Q: How does a small protein grip a surface where aromatic rings and small nonpolar side chains lie among charged arginines? That is the problem at this site on a bacterial toxin 44 domain-containing protein from Gammaproteobacteria.

The target sequence is: MRRPILAASPHSPYDVVSFAPPGVSIINNMMMARLHRGPSALTYVWFYFQVRGHGPWDYKNQNGRQYANFGNFNYGATGHAAGITDAVLLRGAGWAQSRAGTSRPEYGDWYGASPFGDDPDDQYWIKAGIEYAKRAGF

The starting minibinder, 68 residues long, is: MTLKEIEEVKKSDKKFLKEVKKAFKKKIEEMGGSEEDEEDMKYFLQFLRELSEYELEEMRKKLEKEKQ

Modelled complex:
């Protein structure tokens, strides 16, 4: 019954809706991010505080571990909607993973090739969020 | 790509990082921020600086390769 998230249109994101925590809308989050669209210094600071650990968009820690994949998806989608480049988003996630001491040698380095020192599954969902936002016209 | 273009990117990145630091400090002051928020600022600025340095070095490597 469910379409792949990468193939979903902006008007039929049923898998994304069921994937999100109750009361959370990826479209609303992307709309908010677009209002802060940069890149500018204010955009980066605002986005950092939204997605940081225990921030409003830290869905894994705020709503439960079952929402970790939606959290990565939202980071990619809203980061793109805010005008932050793919490179910053993907390498930034890897840099953060490496700094937290949770990276593994097989993940490589944040300044190298994909997955930039990040868990490949996390990178998959970030990329899916970026592509979703692009296709939705953000 | 020229050395002049690379230097302009470097100057632009340095200016942007100063703007991010200023904006971050203002946000911390507005929220009544803690020592942890100051560490978050240093952490984030370090990432942006390291990314800028990495990308600038990649540009220099590409220019050197083109001259060979």
């Amino acid at each position: 019954m469910r379409r792949p998230i990468l193939a979903a249109s902006p008007h039929s994101p049923y898998d994304v809706v069921s994937f999100a925590p109750p009361g959370v809308s990826i479209i609303n989050n992307m709309m908010m991010a677009r209002l802060h669209r940069g890149p500018s210094a204010l955009t980066y600071v605002w986005f950092y505080f939204q997605v940081r650990g225990h921030g409003p968009w830290d869905y894994k820690n705020q709503n439960g571990r079952q929402y970790a994949n939606f959290g990565n998806f939202n980071y990619g989608a809203t980061g793109h909607a805010a005008g932050i480049t793919d490179a910053v988003l993907l390498r930034g996630a890897g840099w953060a993973q490496s700094r937290a001491g949770t990276s593994r040698p097989e993940y490589g380095d944040w300044y190298g090739a994909s997955p930039f020192g990040d868990d490949p599954d996390d990178q998959y969902w970030i990329k899916a969020g970026i592509e979703y936002a692009k296709r939705a016209g953000f | 790509m020229t050395l002049k273009e690379i230097e302009e990117v470097k100057k632009s990145d340095k200016k942007f990082l100063k703007e991010v630091k200023k904006a971050f400090k203002k946000k911390i002051e507005e929220m009544g921020g803690s020592e942890e928020d100051e560490e978050d600022m240093k952490y984030f600025l370090q990432f942006l600086r390291e990314l800028s340095e990495y990308e600038l070095e990649e540009m220099r490597k590409k220019l050197e390769k083109e001259k060979q």

A: The binder has to cover nonpolar surface while accommodating those charges, and it brings two helices to the site. Every structure and outcome here is a model's prediction, not an experimental result. Each design is compared with the parent, the best design so far.

Q: Would leucine in place of Tyr43, on the binder's second helix, likely compromise its hold on the target?

A: Unlikely; the predicted hold stays about the same, so the parent is kept. Both side chains rest against target Trp95 and Arg99, which suggests that this contact needs neither a ring nor a hydroxyl.

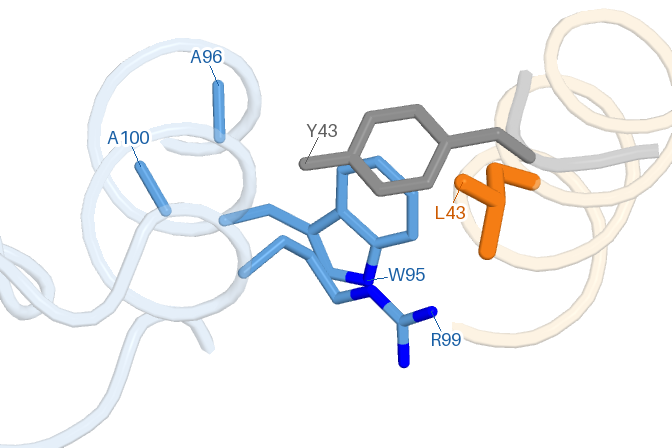
Leucine (orange) in place of binder Tyr43 (gray), with target residues including Trp95 and Arg99 in blue. The close-ups each come from a single predicted structure, whose polar contacts are dashed; only those that persist from model to model count as bonds in the text.

Q: In which direction does valine in place of Phe24, on the binder's first helix, push binding?

A: Nowhere much, in the prediction, and Phe24 stays. The ring touches target Val45, Tyr48 and Phe49, while valine reaches only Val45. The binder shifts, and new contacts may offset the losses: its Ile28 meets target Phe49, and its Asp37 hydrogen-bonds to target Tyr48.

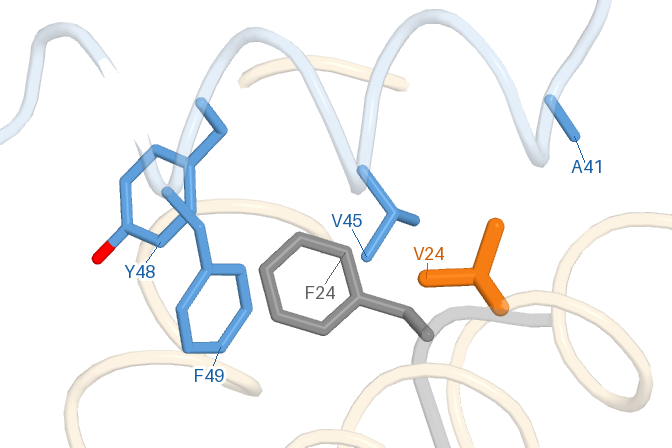
Valine in place of binder Phe24, with target Ala41, Val45, Tyr48 and Phe49.

Q: Would a design with glutamate in place of Ala23, on the first helix, be preferred over the parent?

A: No; neither is predicted to bind better. Both residues lie against target Ala41, and the added charge finds no partner.

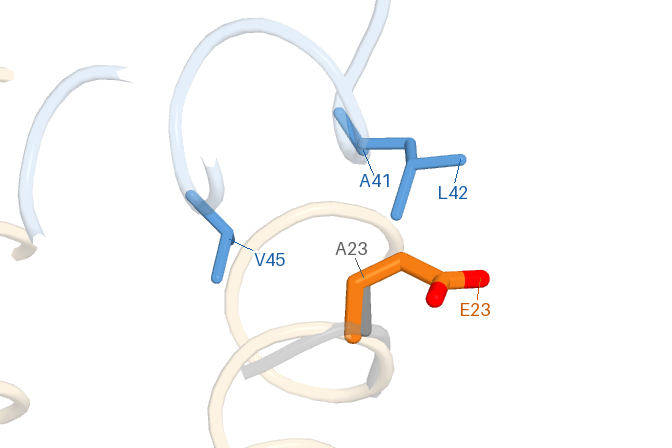
Glutamate in place of binder Ala23, with target Ala41, Leu42 and Val45.

Q: Characterise the binding outcome of alanine in place of Phe16, on the first helix.

A: Greatly impaired binding is predicted. Phenylalanine covers target Ser40, Ala41 and Tyr44, whereas alanine makes no lasting contact. A methyl group is presumably too short to reach this patch.

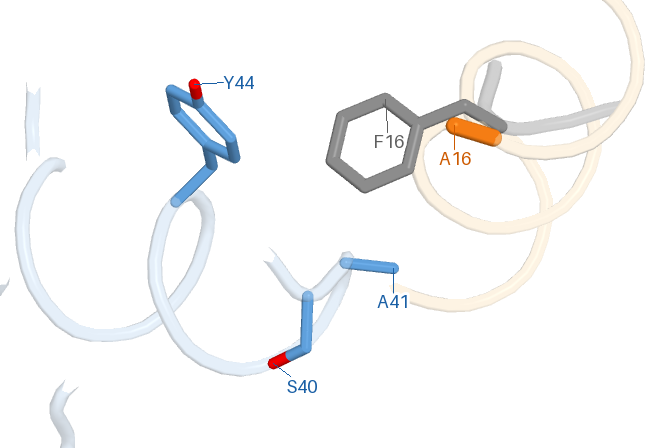
Alanine in place of binder Phe16, with target Ser40, Ala41 and Tyr44.

Q: Would the binder bind better or worse with serine in place of Val20, on its first helix?

A: Better, by prediction, and this design becomes the parent. Valine sits against target Ala41, which serine only grazes. Binder Phe24 trades target Tyr48 and Phe49 for Ala41 and Tyr44, binder Lys27 gains target Leu42, and binder Ala23 loses its contact. The smaller residue may let the helix settle differently.

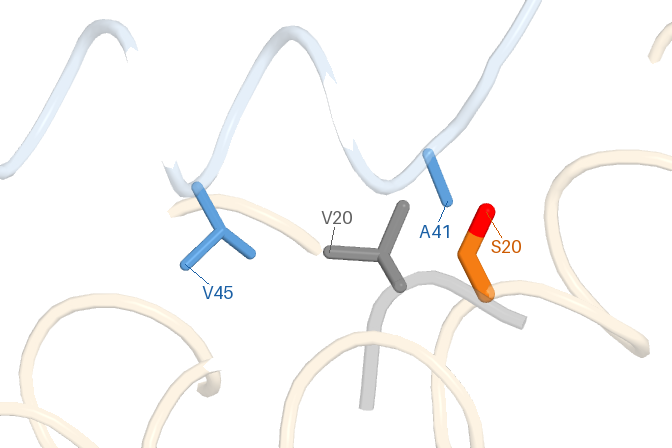
Serine in place of binder Val20, with target Ala41 and Val45.

Q: How does glutamine in place of Lys67, at the end of the second helix, alter recognition of the target?

A: Modelled recognition is essentially unchanged, and the parent stands. Neither residue keeps contact with the target.

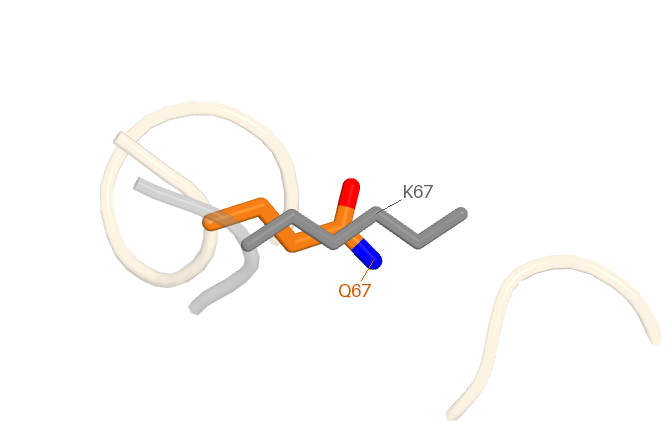
Glutamine in place of binder Lys67, with no target residue near enough to show.

Q: Would tyrosine in place of Ile28, on the first helix, likely loosen the binder's hold?

A: Yes, the predicted hold is far weaker. In this parent, isoleucine nestles against target Val45 and Phe49. Tyrosine keeps neither contact, and binder Met31 loses target Trp46. The long ring probably fits poorly where a compact, branched side chain sits.

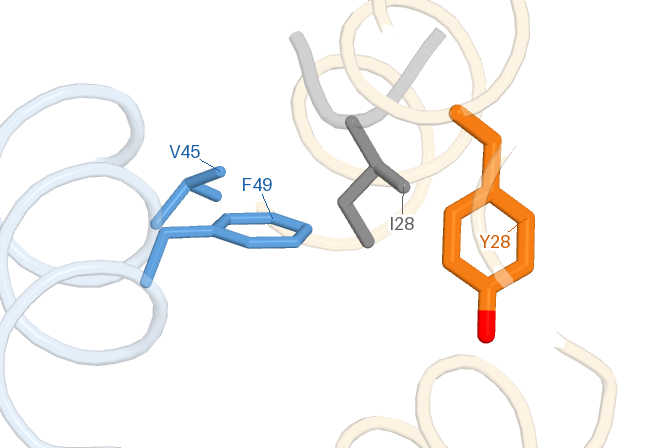
Tyrosine in place of binder Ile28, with target Val45 and Phe49.

Q: Which way does aspartate in place of Glu50, on the second helix, move binding?

A: Predicted binding stays about level, so Glu50 remains. Either acid leans on target Trp110, a contact that apparently tolerates the shorter chain.

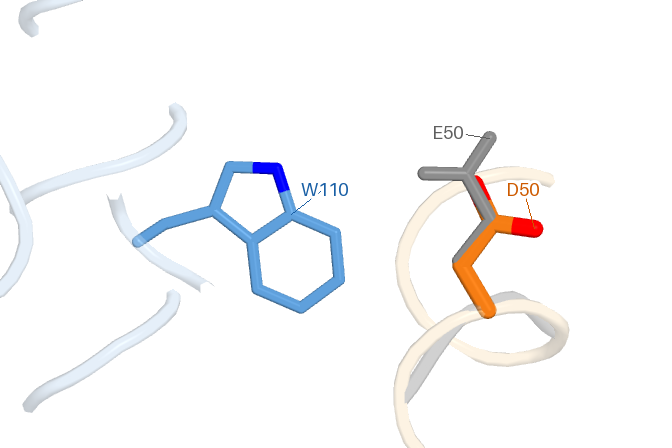
Aspartate in place of binder Glu50, with target Trp110.

Q: Would isoleucine in place of Phe44, on the second helix, be preferred for engaging the target?

A: No, the parent is expected to bind far better. Its ring touches target Tyr44, Val88 and Trp95, while isoleucine meets only target Tyr48. Binder Phe24 also loses target Ala41 and Tyr44. Being hydrophobic seems insufficient without the ring's reach and shape.

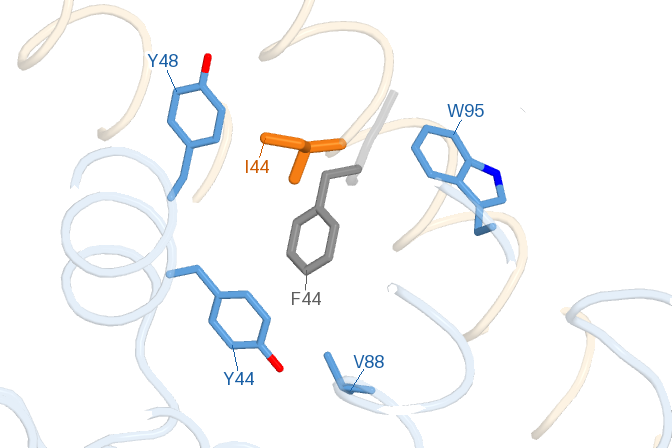
Isoleucine in place of binder Phe44, with target Tyr44, Tyr48, Val88 and Trp95.

Q: What is the binding outcome of valine in place of Glu36, on the second helix?

A: Improved binding is predicted, and the new parent carries both Ser20 and Val36. Glutamate only brushes target Tyr48, and valine has no stable contact, so direct contacts do not explain the gain. The binder shifts: its Phe24 returns from target Ala41 and Tyr44 to Tyr48 and Phe49, and its Lys27 moves from target Leu42 to Phe49.

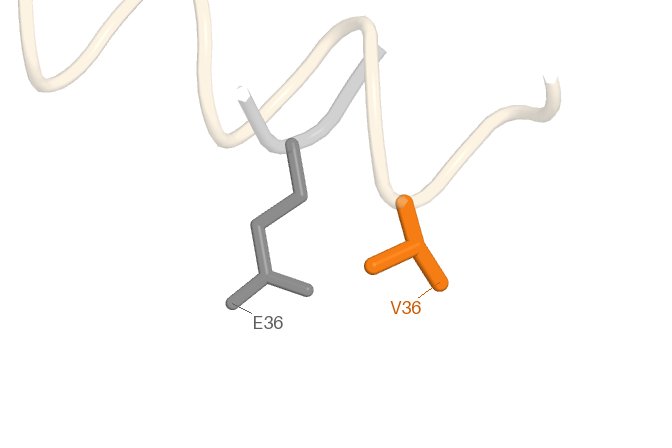
Valine in place of binder Glu36, with no target residue near enough to show.

Q: Is binding better or worse with leucine in place of Asp37, on the second helix?

A: Neither; it is expected to be similar, and Asp37 stays. A glancing contact with target Arg52 gives way to nonpolar packing against target Phe49, with no clear benefit.

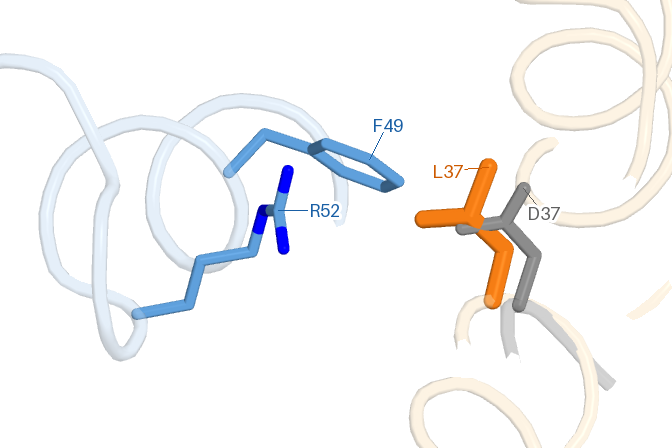
Leucine in place of binder Asp37, with target Phe49 and Arg52.

Q: What does threonine in place of Met31, on the first helix, do to recognition?

A: Predicted recognition worsens. Methionine's flexible chain reaches target Phe49, and threonine appears too short. Binder Val36 picks up target Phe49 and Arg52, and the backbone of binder Glu35 hydrogen-bonds to that arginine, but these apparently fail to compensate.

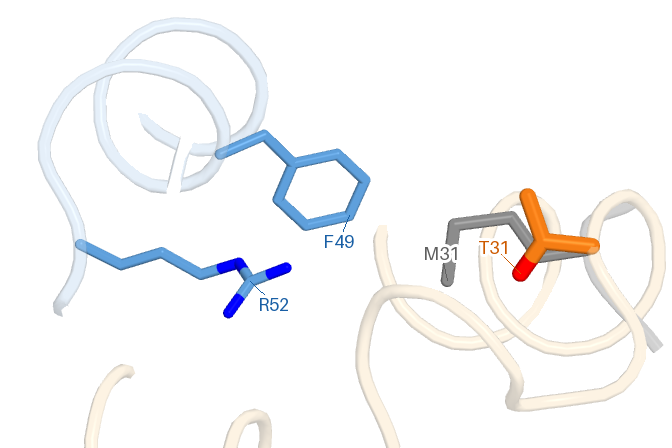
Threonine in place of binder Met31, with target Phe49 and Arg52.

Q: Is glutamate in place of Lys14, on the first helix, likely to compromise the hold?

A: Unlikely; the computed hold is much the same, and the parent is kept. The charge reverses at a position where neither side chain steadily touches the target.

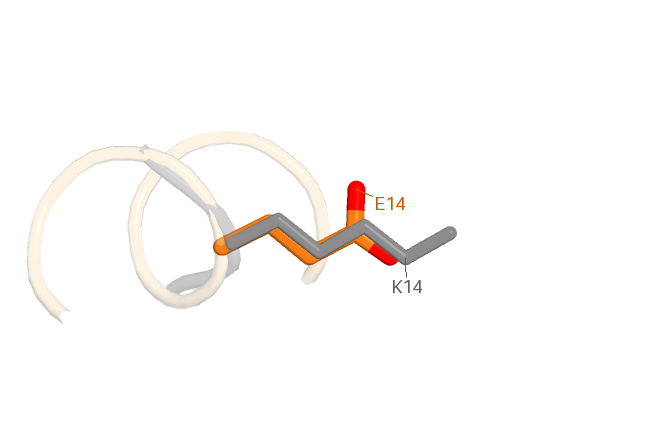
Glutamate in place of binder Lys14, with no target residue near enough to show.

Q: In which direction does alanine in place of Asp40, on the second helix, push binding?

A: Sharply downward, in the prediction. Aspartate lies against target Tyr48, hydrogen-bonds to it and forms a salt bridge with target Arg52. Alanine retains only the packing, and the binder shifts. The carboxylate probably helps fix the helix in position.

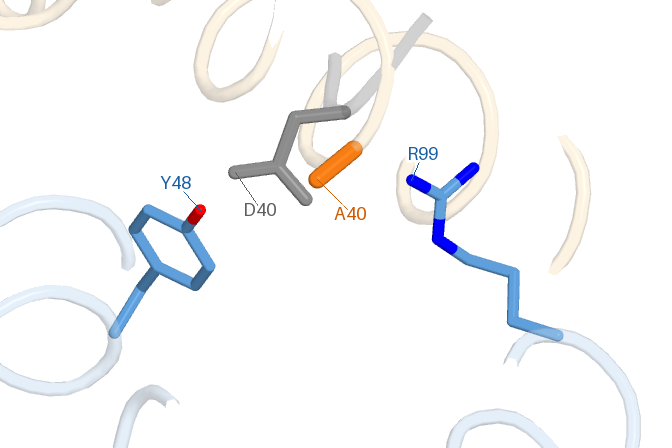
Alanine in place of binder Asp40, with the old binder overlaid on the new pose, beside target Tyr48 and Arg99.

Q: Would tryptophan in place of Phe47, on the second helix, be favored over the parent?

A: No; predicted binding is about equal. Phenylalanine covers target Val88, Gly92 and Trp95. Tryptophan gives up Val88 and adds target Arg91 and Trp110, so a larger ring seems to fit without offering an advantage.

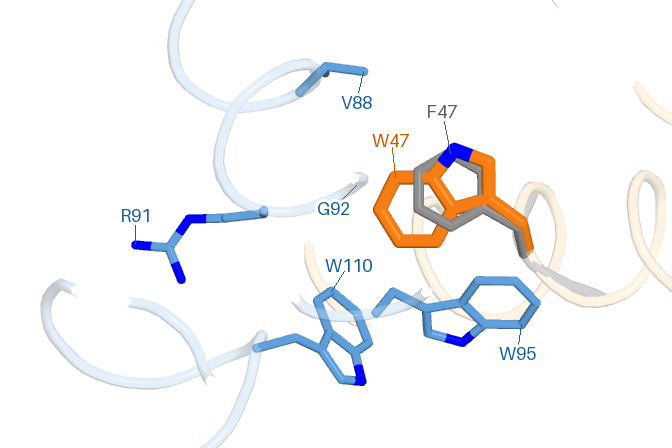
Tryptophan in place of binder Phe47, with target Val88, Arg91, Gly92, Trp95 and Trp110.

Q: Characterise the outcome of asparagine in place of that same Phe47.

A: Predicted binding is severely impaired. No reliable bound arrangement emerges, so asparagine's contacts cannot be described. Target Gly92 has no side chain and plausibly leaves a hollow beside Trp95 that either aromatic ring can fill but a small polar amide cannot.

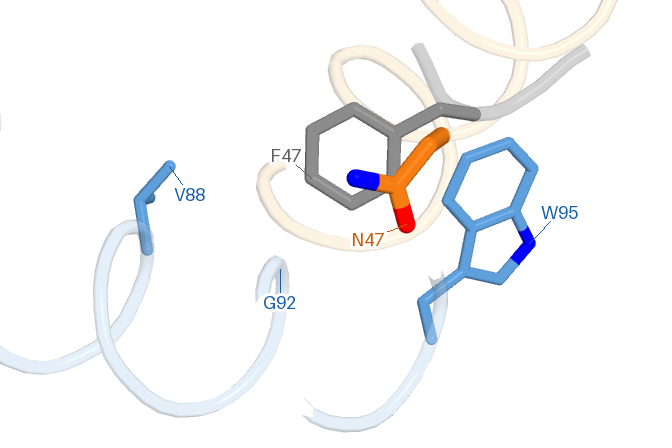
Asparagine in place of binder Phe47, with target Val88, Gly92 and Trp95.

Q: Would the binder do better or worse with leucine in place of its Phe44?

A: Worse, according to the prediction. In this parent, the ring contacts target Tyr44, Val45 and Tyr48. Leucine keeps the latter two but misses Tyr44, suggesting that it spans too little of the patch.

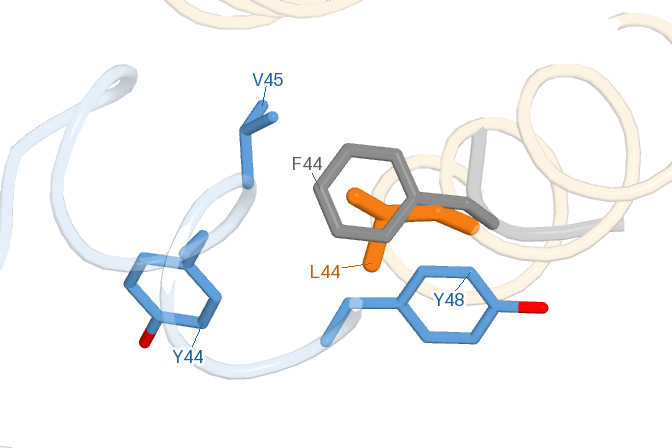
Leucine in place of binder Phe44, with target Tyr44, Val45 and Tyr48.

Q: How does isoleucine in place of Phe44 alter recognition now that the parent carries Val36?

A: Modelled recognition again worsens greatly. Isoleucine loses target Tyr44 and Val45, retaining only Tyr48. It is the same size as leucine, so its branching next to the backbone may account for the larger loss.

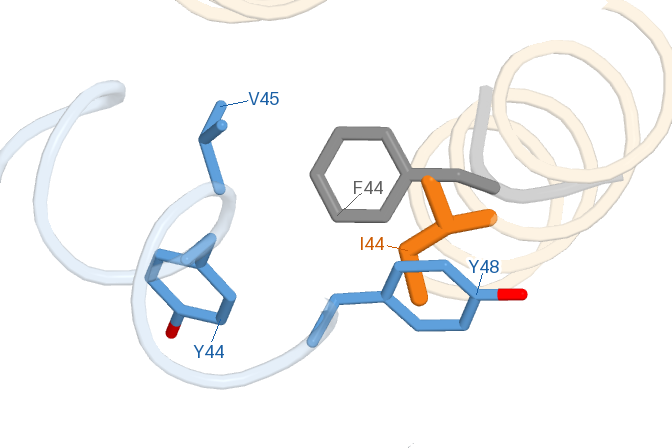
Isoleucine in place of binder Phe44, with target Tyr44, Val45 and Tyr48.

Q: Would tryptophan in place of the binder's Asp37 likely weaken its hold?

A: Unlikely; the expected hold is about the same, and the parent stands. Aspartate hardly reaches target Arg52, whereas tryptophan lies against both it and target Phe49. As with leucine here, extra contact brings no evident gain.

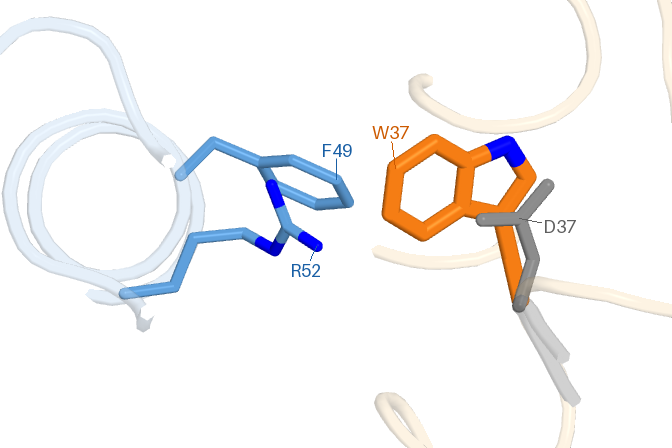
Tryptophan in place of binder Asp37, with target Phe49 and Arg52.

Q: Which design is best overall?

A: The one with serine in place of Val20 and valine in place of Glu36. It is predicted to bind better than the start, with a confidently modelled interface.

Its sequence is: MTLKEIEEVKKSDKKFLKESKKAFKKKIEEMGGSEVDEEDMKYFLQFLRELSEYELEEMRKKLEKEKQ

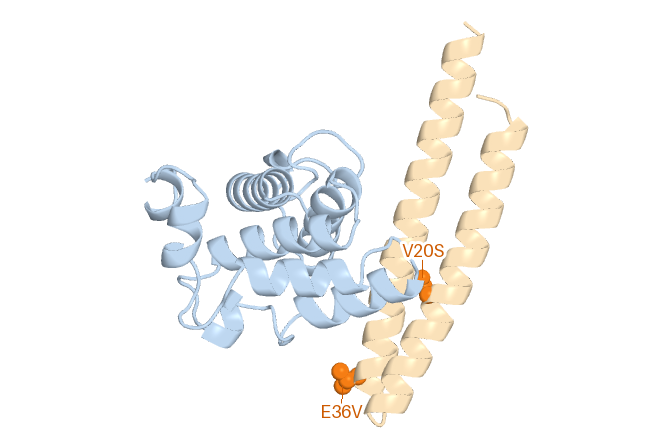
The final complex, with the target pale blue, the binder pale orange, and binder Ser20 and Val36 as orange spheres.

Q: What does this target want from a binder?

A: The predictions favor aromatic rings at three binder positions: Phe16 against target Ser40, Ala41 and Tyr44; Phe44 across target Tyr44, Val45 and Tyr48; and phenylalanine or tryptophan at 47 over target Gly92 and Trp95. They also favor binder Asp40 as the polar partner of target Tyr48 and Arg52, a long nonpolar Met31 reaching target Phe49, and isoleucine over tyrosine at binder position 28.

The binder's Ser20 and Val36 seem to help indirectly, while its positions 14, 23, 24, 37, 43, 50 and 67 tolerate the mutations tried. The predictions argue against shortening the binder's side chains at 16 or 31, removing the carboxylate at 40, replacing the ring at 44 with a branched aliphatic group, or putting a small polar residue at 47.